The target is a bacterial UDP-glucose/GDP-mannose dehydrogenase N-terminal domain-containing protein, or possibly one domain of it: MRKISVIGTGYVGLSTGVCLSDMGNTVVCVDKDKDKIDKLKNGQVPIYEPGMDKLLERNCVAGKLAFTTDLEKTVKHTDIIFLAVGTPSNEDGSADLTQVRTAIKNIAKQ

The starting binder is an antibody Fv, made of a VH and a VL chain: VH: EVQLVQSGAEVKKPGASVKVSCKASGYTFTRYVIHWVRQAPGQGLEWIGGIYPGDGETYYRRKFQGRVTMTADTSTSTVYMELSSLRSEDTAVYYCARLPFLPKRKEYLKSYWGQGTLVTVSS VL: DVQVTQSPSSLSASVGDRVTITCRSSQSYEEYYPLFSISWYLHKPGKAPQLLIYDVSKRASGVPDRFSGSGSGTDFTLTISSLQPEDFATYYCLQRIATLYTFGQGTKVEIK

In silico complex, binder last:
């Protein structure tokens, strides 16, 4: 069983983590912000993306997706690390999802 | 008030299939995994697999992969577990269950089990 | 295959005794953190299993505080601080790693 660690739970990090888990991977999302992680554990999604809350819930309930603040413990035993901190934005303030979708496809090939 | 009600006992011959039903009530059927667990005579509990009725995704123990099929009917709030190519060692009481999924709510702090369905495989 | 081994397989005890049951996983908690959990169940013949402990150490609703769970790495324990007449049963640990569940083989607690 492979564990994928996603570092950062901004827009790109969450989208990547949820999509990777929905594809059948075991995913742990890590962020130092405890309040954000606590909200995510309770199903409170801090971004506006249609259907994200439902995808997050089903993958969490299935046990494929989890959230934590403990970076060291998480990455010590991980097969793949995806860094999503400092994610660039489009000039209109929206996140650029093209790179996220490409990264997800490339990881799925591994 | 969460209830899981299973279909009645079955007697089957080796090589046949059995399909056990589990009707759920008292909660939002599509939002929780339903697990199947069996206990053969004189043996411990054995997890078979589970199904998420919201999209029909299934998770099977490797031992049962290829012989077990789980399905859900959201219109009747019922899950089914079908086990094929039956052998005498498949004789067991089969349970459906809603097991706790962490991380948060009081409703996730309990387990709920069906009454069990005895499946007997004999010549 | 993932293995979960309980010990002892059975034990005899008197009311009031402290009982400790262990569950050892072939996989460490740290390998799959936080997608790894241990639960403990009580099972009596003719009844459905009853959840006692979830997430290693948390008591389920309505479970008396004489039941406690602990552990890390590969080793997890259920402790009954003062055994009561209703506690004579078979106990199972249940390991979850992501989507996969594995029961220990069970520990039968019998009256001495």
């Amino acid at each position: 069983m492979r564990k994928i660690s996603v570092i950062g739970t901004g827009y790109v990090g969450l989208s990547t983590g949820v999509c990777l888990s929905d594809m059948g991977n075991t995913v742990v999302c890590v962020d130092k912000d405890k309040d954000k992680i606590d909200k995510l554990k309770n199903g409170q999604v801090p971004i506006y993306e249609p259907g994200m809350d439902k995808l997050l819930e089903r993958n969490c309930v299935a046990g494929k997706l989890a959230f934590t603040t403990d970076l060291e413990k998480t990455v010590k035993h991980t097969d793949i690390i995806f860094l999503a901190v400092g994610t660039p934005s489009n000039e209109d303030g929206s996140a650029d999802l093209t790179q996220v979708r490409t990264a997800i496809k490339n990881i799925a090939k591994q | 008030e969460v209830q899981l009600v299973q279909s009645g006992a079955e007697v089957k011959k080796p090589g046949a299939s059995v399909k056990v039903s589990c009707k759920a009530s008292g909660y939002t059927f599509t939002r929780y995994v339903i697990h199947w667990v069996r206990q053969a005579p004189g043996q411990g509990l054995e997890w078979i697999g589970g199904i998420y009725p919201g999209d029909g995704e299934t998770y099977y123990r490797r031992k049962f992969q290829g012989r077990v099929t789980m399905t859900a009917d959201t219109s009747t709030s019922t899950v089914y577990m079908e086990l094929s190519s039956l052998r005498s060692e498949d004789t067991a009481v089969y349970y459906c269950a809603r097991l706790p999924f962490l991380p948060k709510r009081k409703e996730y702090l309990k387990s709920y089990w069906g009454q069990g369905t005895l499946v007997t495989v004999s010549s | 295959d993932v293995q979960v081994t309980q010990s002892p397989s059975s034990l005899s005890a008197s009311v009031g005794d402290r009982v400790t049951i262990t569950c050892r996983s072939s996989q460490s908690y740290e390998e799959y953190y936080p997608l790894f959990s241990i639960s403990w169940y009580l099972h009596k013949p003719g009844k459905a299993p009853q959840l006692l402990i979830y997430d290693v150490s948390k008591r389920a609703s309505g479970v008396p505080d004489r039941f406690s769970g602990s552990g890390s790495g590969t080793d997890f324990t259920l402790t009954i601080s003062s055994l009561q007449p209703e506690d004579f049963a078979t106990y199972y640990c249940l390991q979850r790693i992501a989507t996969l569940y594995t029961f220990g083989q069970g520990t039968k607690v019998e009256i001495k």

Residues are numbered sequentially along each chain, without an antibody numbering scheme. The site on the target has a helical part, including L40 to N42 and much of L56 to A62, and a strand part, including K3, T26 to V28 and L65 to T68. The loop residues G63 and K64 link the two, and M1, D70 and K73 also belong to the site. This surface mixes charged side chains with small nonpolar ones.

All structures here are predicted, and every statement about binding rests on scoring their interfaces by computer, with nothing measured. The trials form a ranked series of variants, each made from and compared with the best design so far, called the incumbent. The first incumbent is the starting design, which cannot be placed on the target with confidence.

## Trial 1: VL position 33

The edit Y to V at position 33 of VL, in CDR-L1, is expected to hurt. It exchanges a large aromatic side chain and its hydroxyl for a small, branched hydrocarbon. Neither version has a reliable pose, so the result cannot be traced to a particular contact. The tyrosine stays.

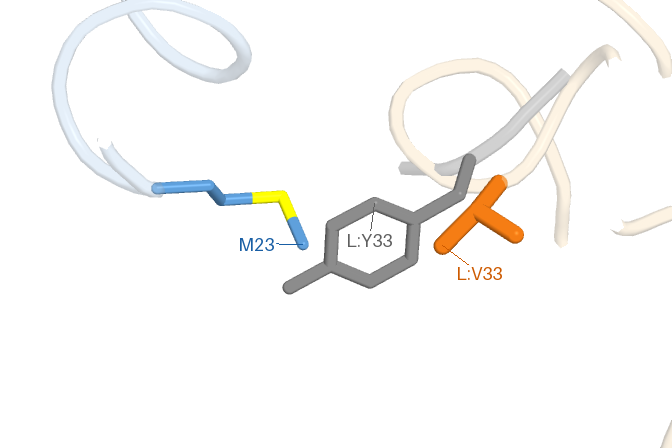
Y to V at VL position 33 near target M23, with the old binder laid onto the new pose, the old side chain in gray, the new one in orange and the target residue in blue. Dashes in these pictures mark polar contacts in a single prediction; the text counts only contacts that most of the models share.

## Trial 2: VL position 96

With R to G at position 96 of VL, in CDR-L3, the design is predicted to bind more weakly. Glycine removes a long, positively charged side chain and gives the backbone more freedom. Either effect could matter, but the placement on the target is uncertain before and after, and the edit is dropped.

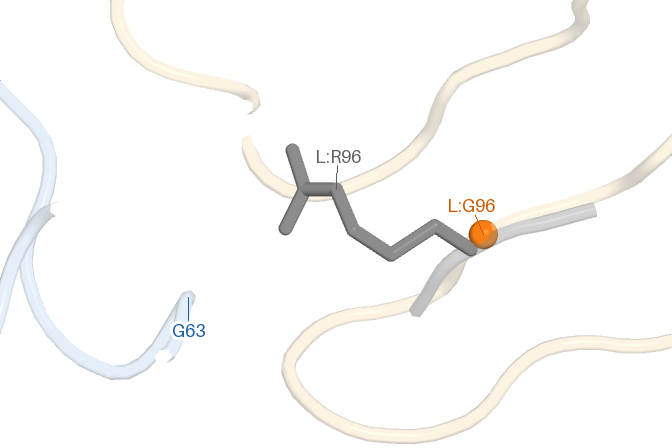
R to G at VL position 96, shown with target G63.

## Trial 3: VL position 96

A different replacement, R to L at position 96 of VL, is predicted to bind worse than the incumbent. Again there are no dependable contacts to compare. Leucine retains much of the bulk and lacks glycine's flexibility, so a looser backbone cannot explain both results. Arginine's charge or reach may be useful here, and it remains in place.

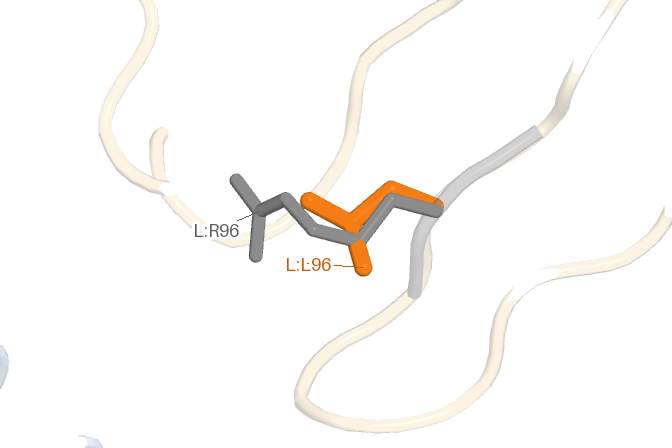
R to L at VL position 96, with the old binder laid onto the new pose and no target residue near enough to draw.

## Trial 4: VH position 59

Changing Y to R at position 59 of VH, in CDR-H2, is expected to hurt binding. A flat ring gives way to a flexible, positively charged chain. With the binder's position still unresolved, the structures offer no explanation, and the starting design remains the incumbent.

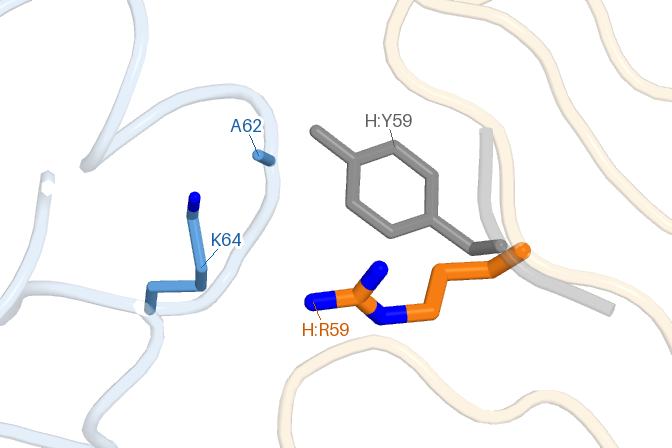
Y to R at VH position 59, shown with target A62 and K64.

## Trial 5: VH position 103

The variant with P to L at position 103 of VH, in CDR-H3, is predicted to bind far more tightly. The proline version has no trustworthy pose, whereas the leucine has identifiable partners, resting against target K41 and C60.

Leucine suits such a spot because cysteine and the hydrocarbon stem of lysine both offer nonpolar surface. Replacing proline also frees the backbone from a ring and restores its amide hydrogen. The gain may therefore come from new packing, a better loop shape or both. This variant becomes the incumbent.

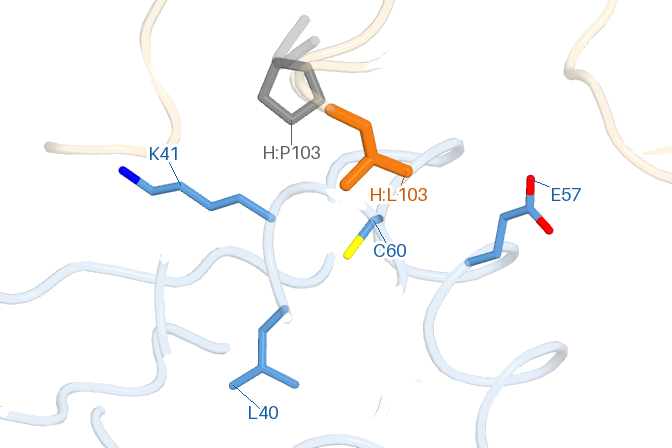
P to L at VH position 103, shown with target L40, K41, E57 and C60.

## Trial 6: VH position 55

The edit D to T at position 55 of VH, in CDR-H2, is expected to help greatly. The aspartate forms a salt bridge with target R58, and the threonine lies against that same arginine without pairing charges.

A salt bridge is not automatically the best contact available, since both charged groups must give up some water to form it. Threonine may fit against R58 at a lower cost in desolvation. Removing a negative charge could also suit a helix that carries target E57 next to R58, although the contacts do not establish either reason. The edit is carried forward alongside VH L103.

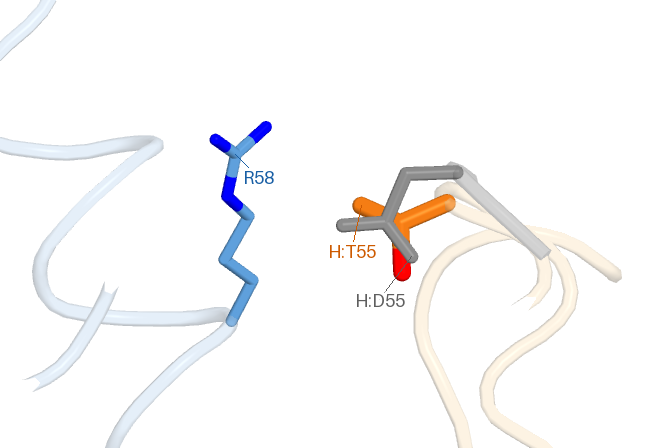
D to T at VH position 55, shown with target R58.

## Trial 7: VL position 33

After Y to N at position 33 of VL, the design is predicted to bind worse. In the incumbent, this tyrosine makes a backbone hydrogen bond to target K3, forms another hydrogen bond with T68, and lies against T68, D70 and K73. Asparagine holds no consistent contact with the target.

VL P34 picks up a contact with target A66, but that does not make up the difference. Asparagine can form hydrogen bonds, yet it is probably too small to cover the surface that the ring spans. The incumbent is unchanged.

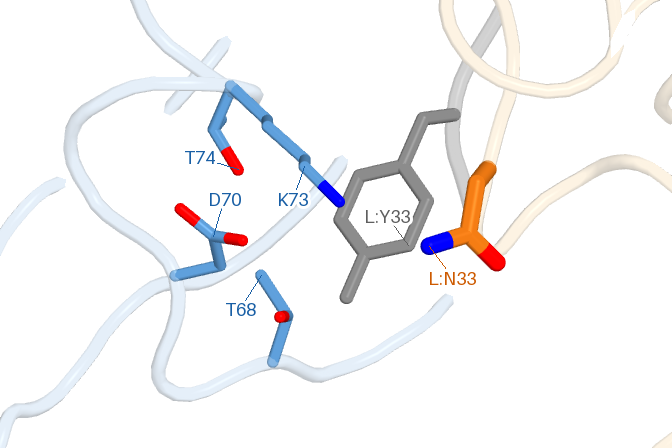
Y to N at VL position 33, shown with target T68, D70, K73 and T74.

## Trial 8: VL position 33

Changing Y to F at position 33 of VL leaves predicted binding about the same. Phenylalanine lacks only the hydroxyl of tyrosine. It loses the hydrogen bond to target T68 while preserving the backbone bond to K3 and the packing against T68, D70 and K73.

Together with the valine and asparagine variants, this suggests that the aromatic ring does most of the work and the hydroxyl adds little. The incumbent keeps its tyrosine.

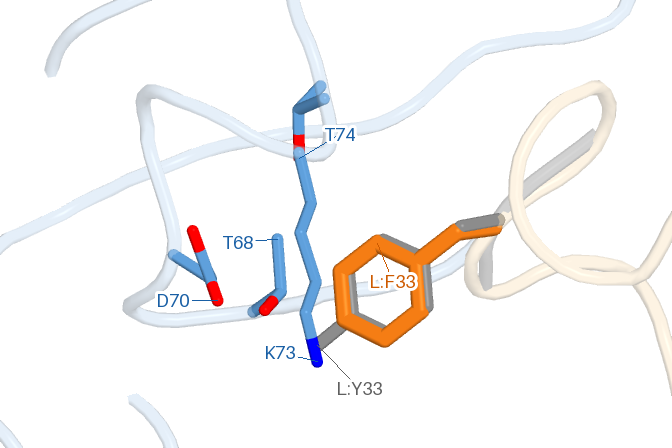
Y to F at VL position 33, shown with target T68, D70, K73 and T74.

## Trial 9: VL position 99

The edit T to W at position 99 of VL, in CDR-L3, is expected to hurt badly. Threonine sits against target K64, while tryptophan gives up that contact and touches M1. A plausible reading is that the large double ring cannot fit where threonine does, and that its new partner is a poor substitute. The edit is discarded.

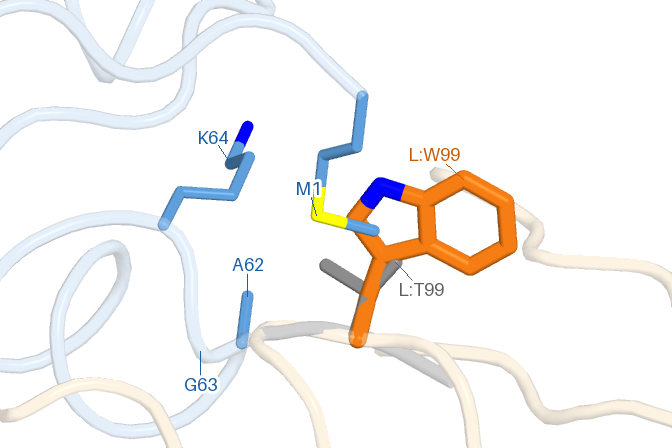
T to W at VL position 99, shown with target M1, A62, G63 and K64.

## Trial 10: VL position 98

With A to V at position 98 of VL, also in CDR-L3, the design is predicted to bind much more weakly. Alanine touches target M1. Valine instead meets T26 and K64, and VL P34 gains a contact with target A66.

New contacts need not mean a better fit. Valine branches close to the backbone and may push the loop out of its preferred position. As at VL position 99, a larger residue changes partners and fares much worse, which hints at limited room. The alanine stays.

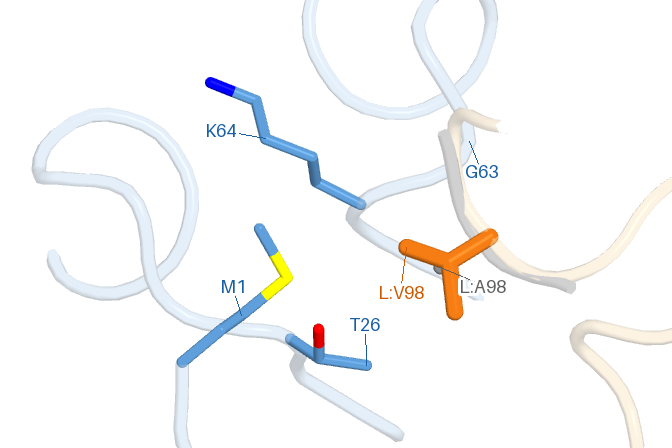
A to V at VL position 98, shown with target M1, T26, G63 and K64.

## Trial 11: VH position 104

The edit K to Q at position 104 of VH, in CDR-H3, is expected to make little difference. Both residues form a hydrogen bond from their own backbone to the backbone of target K41. Such a bond uses no side-chain atoms, which probably explains why losing the positive charge is tolerated. The incumbent retains lysine.

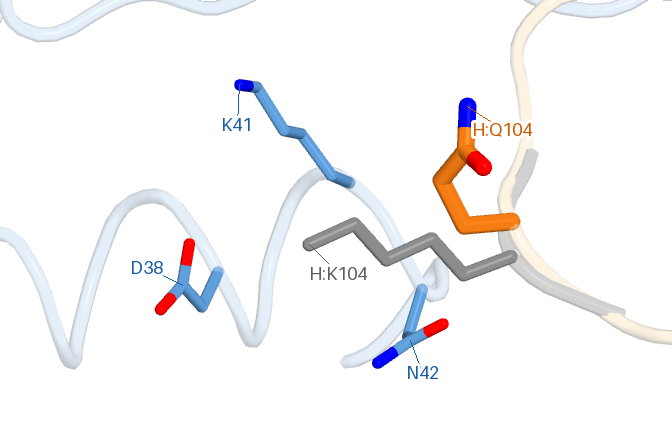
K to Q at VH position 104, shown with target D38, K41 and N42.

## Trial 12: VH position 101

The design carrying F to T at position 101 of VH, in CDR-H3, is predicted to bind better. Both residues rest against target V61, and the new contacts appear elsewhere. VH L102 now meets target G63, VH Y108 packs against target E57, and VL P34 reaches target A66.

The smaller side chain may let its neighbours settle closer to the target while still covering V61. The A66 contact is unlikely to be the whole explanation, since it also appears in two rejected variants. This design becomes the incumbent.

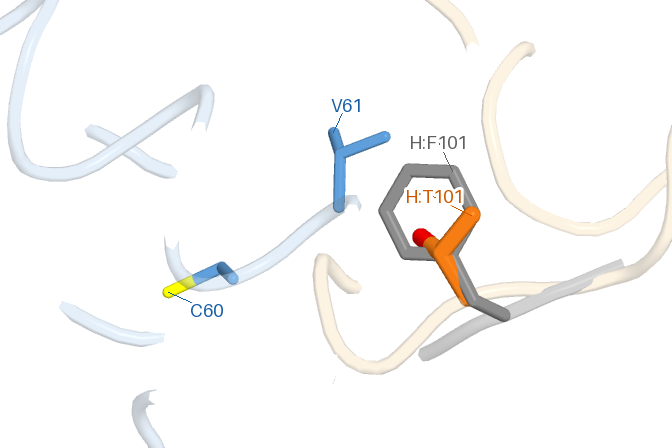
F to T at VH position 101, shown with target C60 and V61.

## Trial 13: VL position 35

Changing L to M at position 35 of VL, in CDR-L1, has no clear effect on predicted binding. Leucine lies across target T26, V28 and A66 on the strands. The longer, more flexible methionine keeps those partners and extends to K64 and L65, while VL P34 loses its contact with target T68. The gains and the loss may offset each other. Either hydrophobic side chain appears to suit this patch, and leucine is retained.

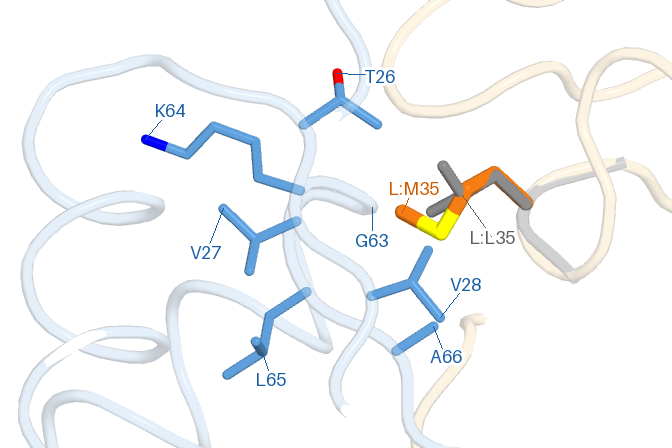
L to M at VL position 35, shown with target T26 to V28 and G63 to A66.

## Trial 14: VH position 104

With K to L at position 104 of VH, the design is predicted to bind about as well as the incumbent. Both residues keep the main-chain hydrogen bond with target K41 and pack against it. An added contact between VL Y32 and target M1 brings no evident benefit.

Charged, neutral polar and hydrophobic side chains thus fare alike here, supporting the idea that this position works mainly through its backbone. The edit is not carried forward.

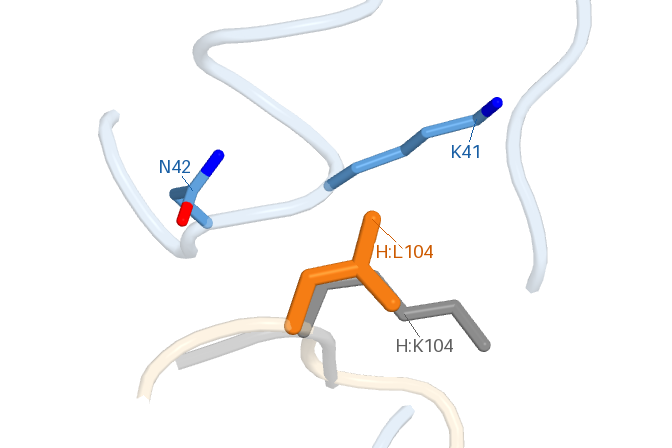
K to L at VH position 104, shown with target K41 and N42.

## The best design and what the predictions favor

The best design overall is the last incumbent: VH: EVQLVQSGAEVKKPGASVKVSCKASGYTFTRYVIHWVRQAPGQGLEWIGGIYPGTGETYYRRKFQGRVTMTADTSTSTVYMELSSLRSEDTAVYYCARLPTLLKRKEYLKSYWGQGTLVTVSS VL: DVQVTQSPSSLSASVGDRVTITCRSSQSYEEYYPLFSISWYLHKPGKAPQLLIYDVSKRASGVPDRFSGSGSGTDFTLTISSLQPEDFATYYCLQRIATLYTFGQGTKVEIK

It carries three edits, all in VH: D to T at position 55, F to T at position 101 and P to L at position 103. It is predicted to bind far better than the start, and its interface is modelled with confidence.

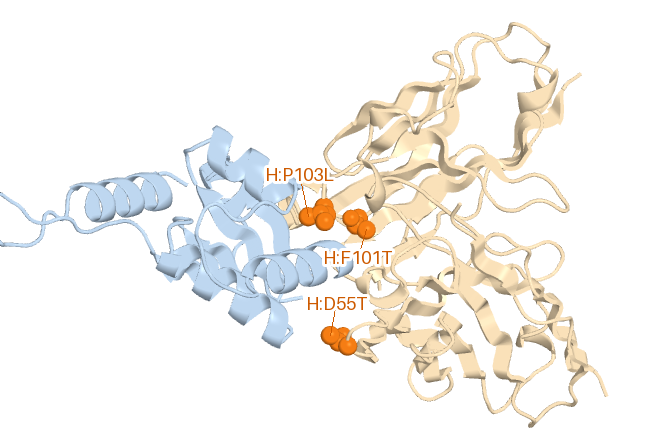
The whole final complex, with the target in pale blue, the binder in pale orange and the side chains that differ from the start as orange spheres.

On the helical part of the site, the predictions favor close packing by VH. They prefer hydrophobic leucine to proline at position 103, which in the final model lies against target E57 and C60. They also prefer small, neutral threonine to aspartate at position 55, beside target R58, and to phenylalanine at position 101, beside target V61. VH position 104 appears to need its backbone bond to target K41 more than any particular side chain.

Other modelled contacts surround these positions, although no trial tests them directly. VH V33, Y52 and Y108 gather around target V61. VH R31 and R105 form salt bridges with target E57, and VH E57 pairs with target K64.

On the strands and nearby loops, the predictions favor an aromatic ring at VL position 33, against target T68, D70 and K73, and leucine or methionine at VL position 35, over target T26, V28 and A66. They favor keeping VL R96 and VH Y59, though that evidence comes from uncertain poses. The clearest things to avoid, according to the predictions, are replacing the ring at VL position 33 with a small side chain and adding bulk at VL positions 98 and 99, where alanine and threonine already meet target M1 and K64.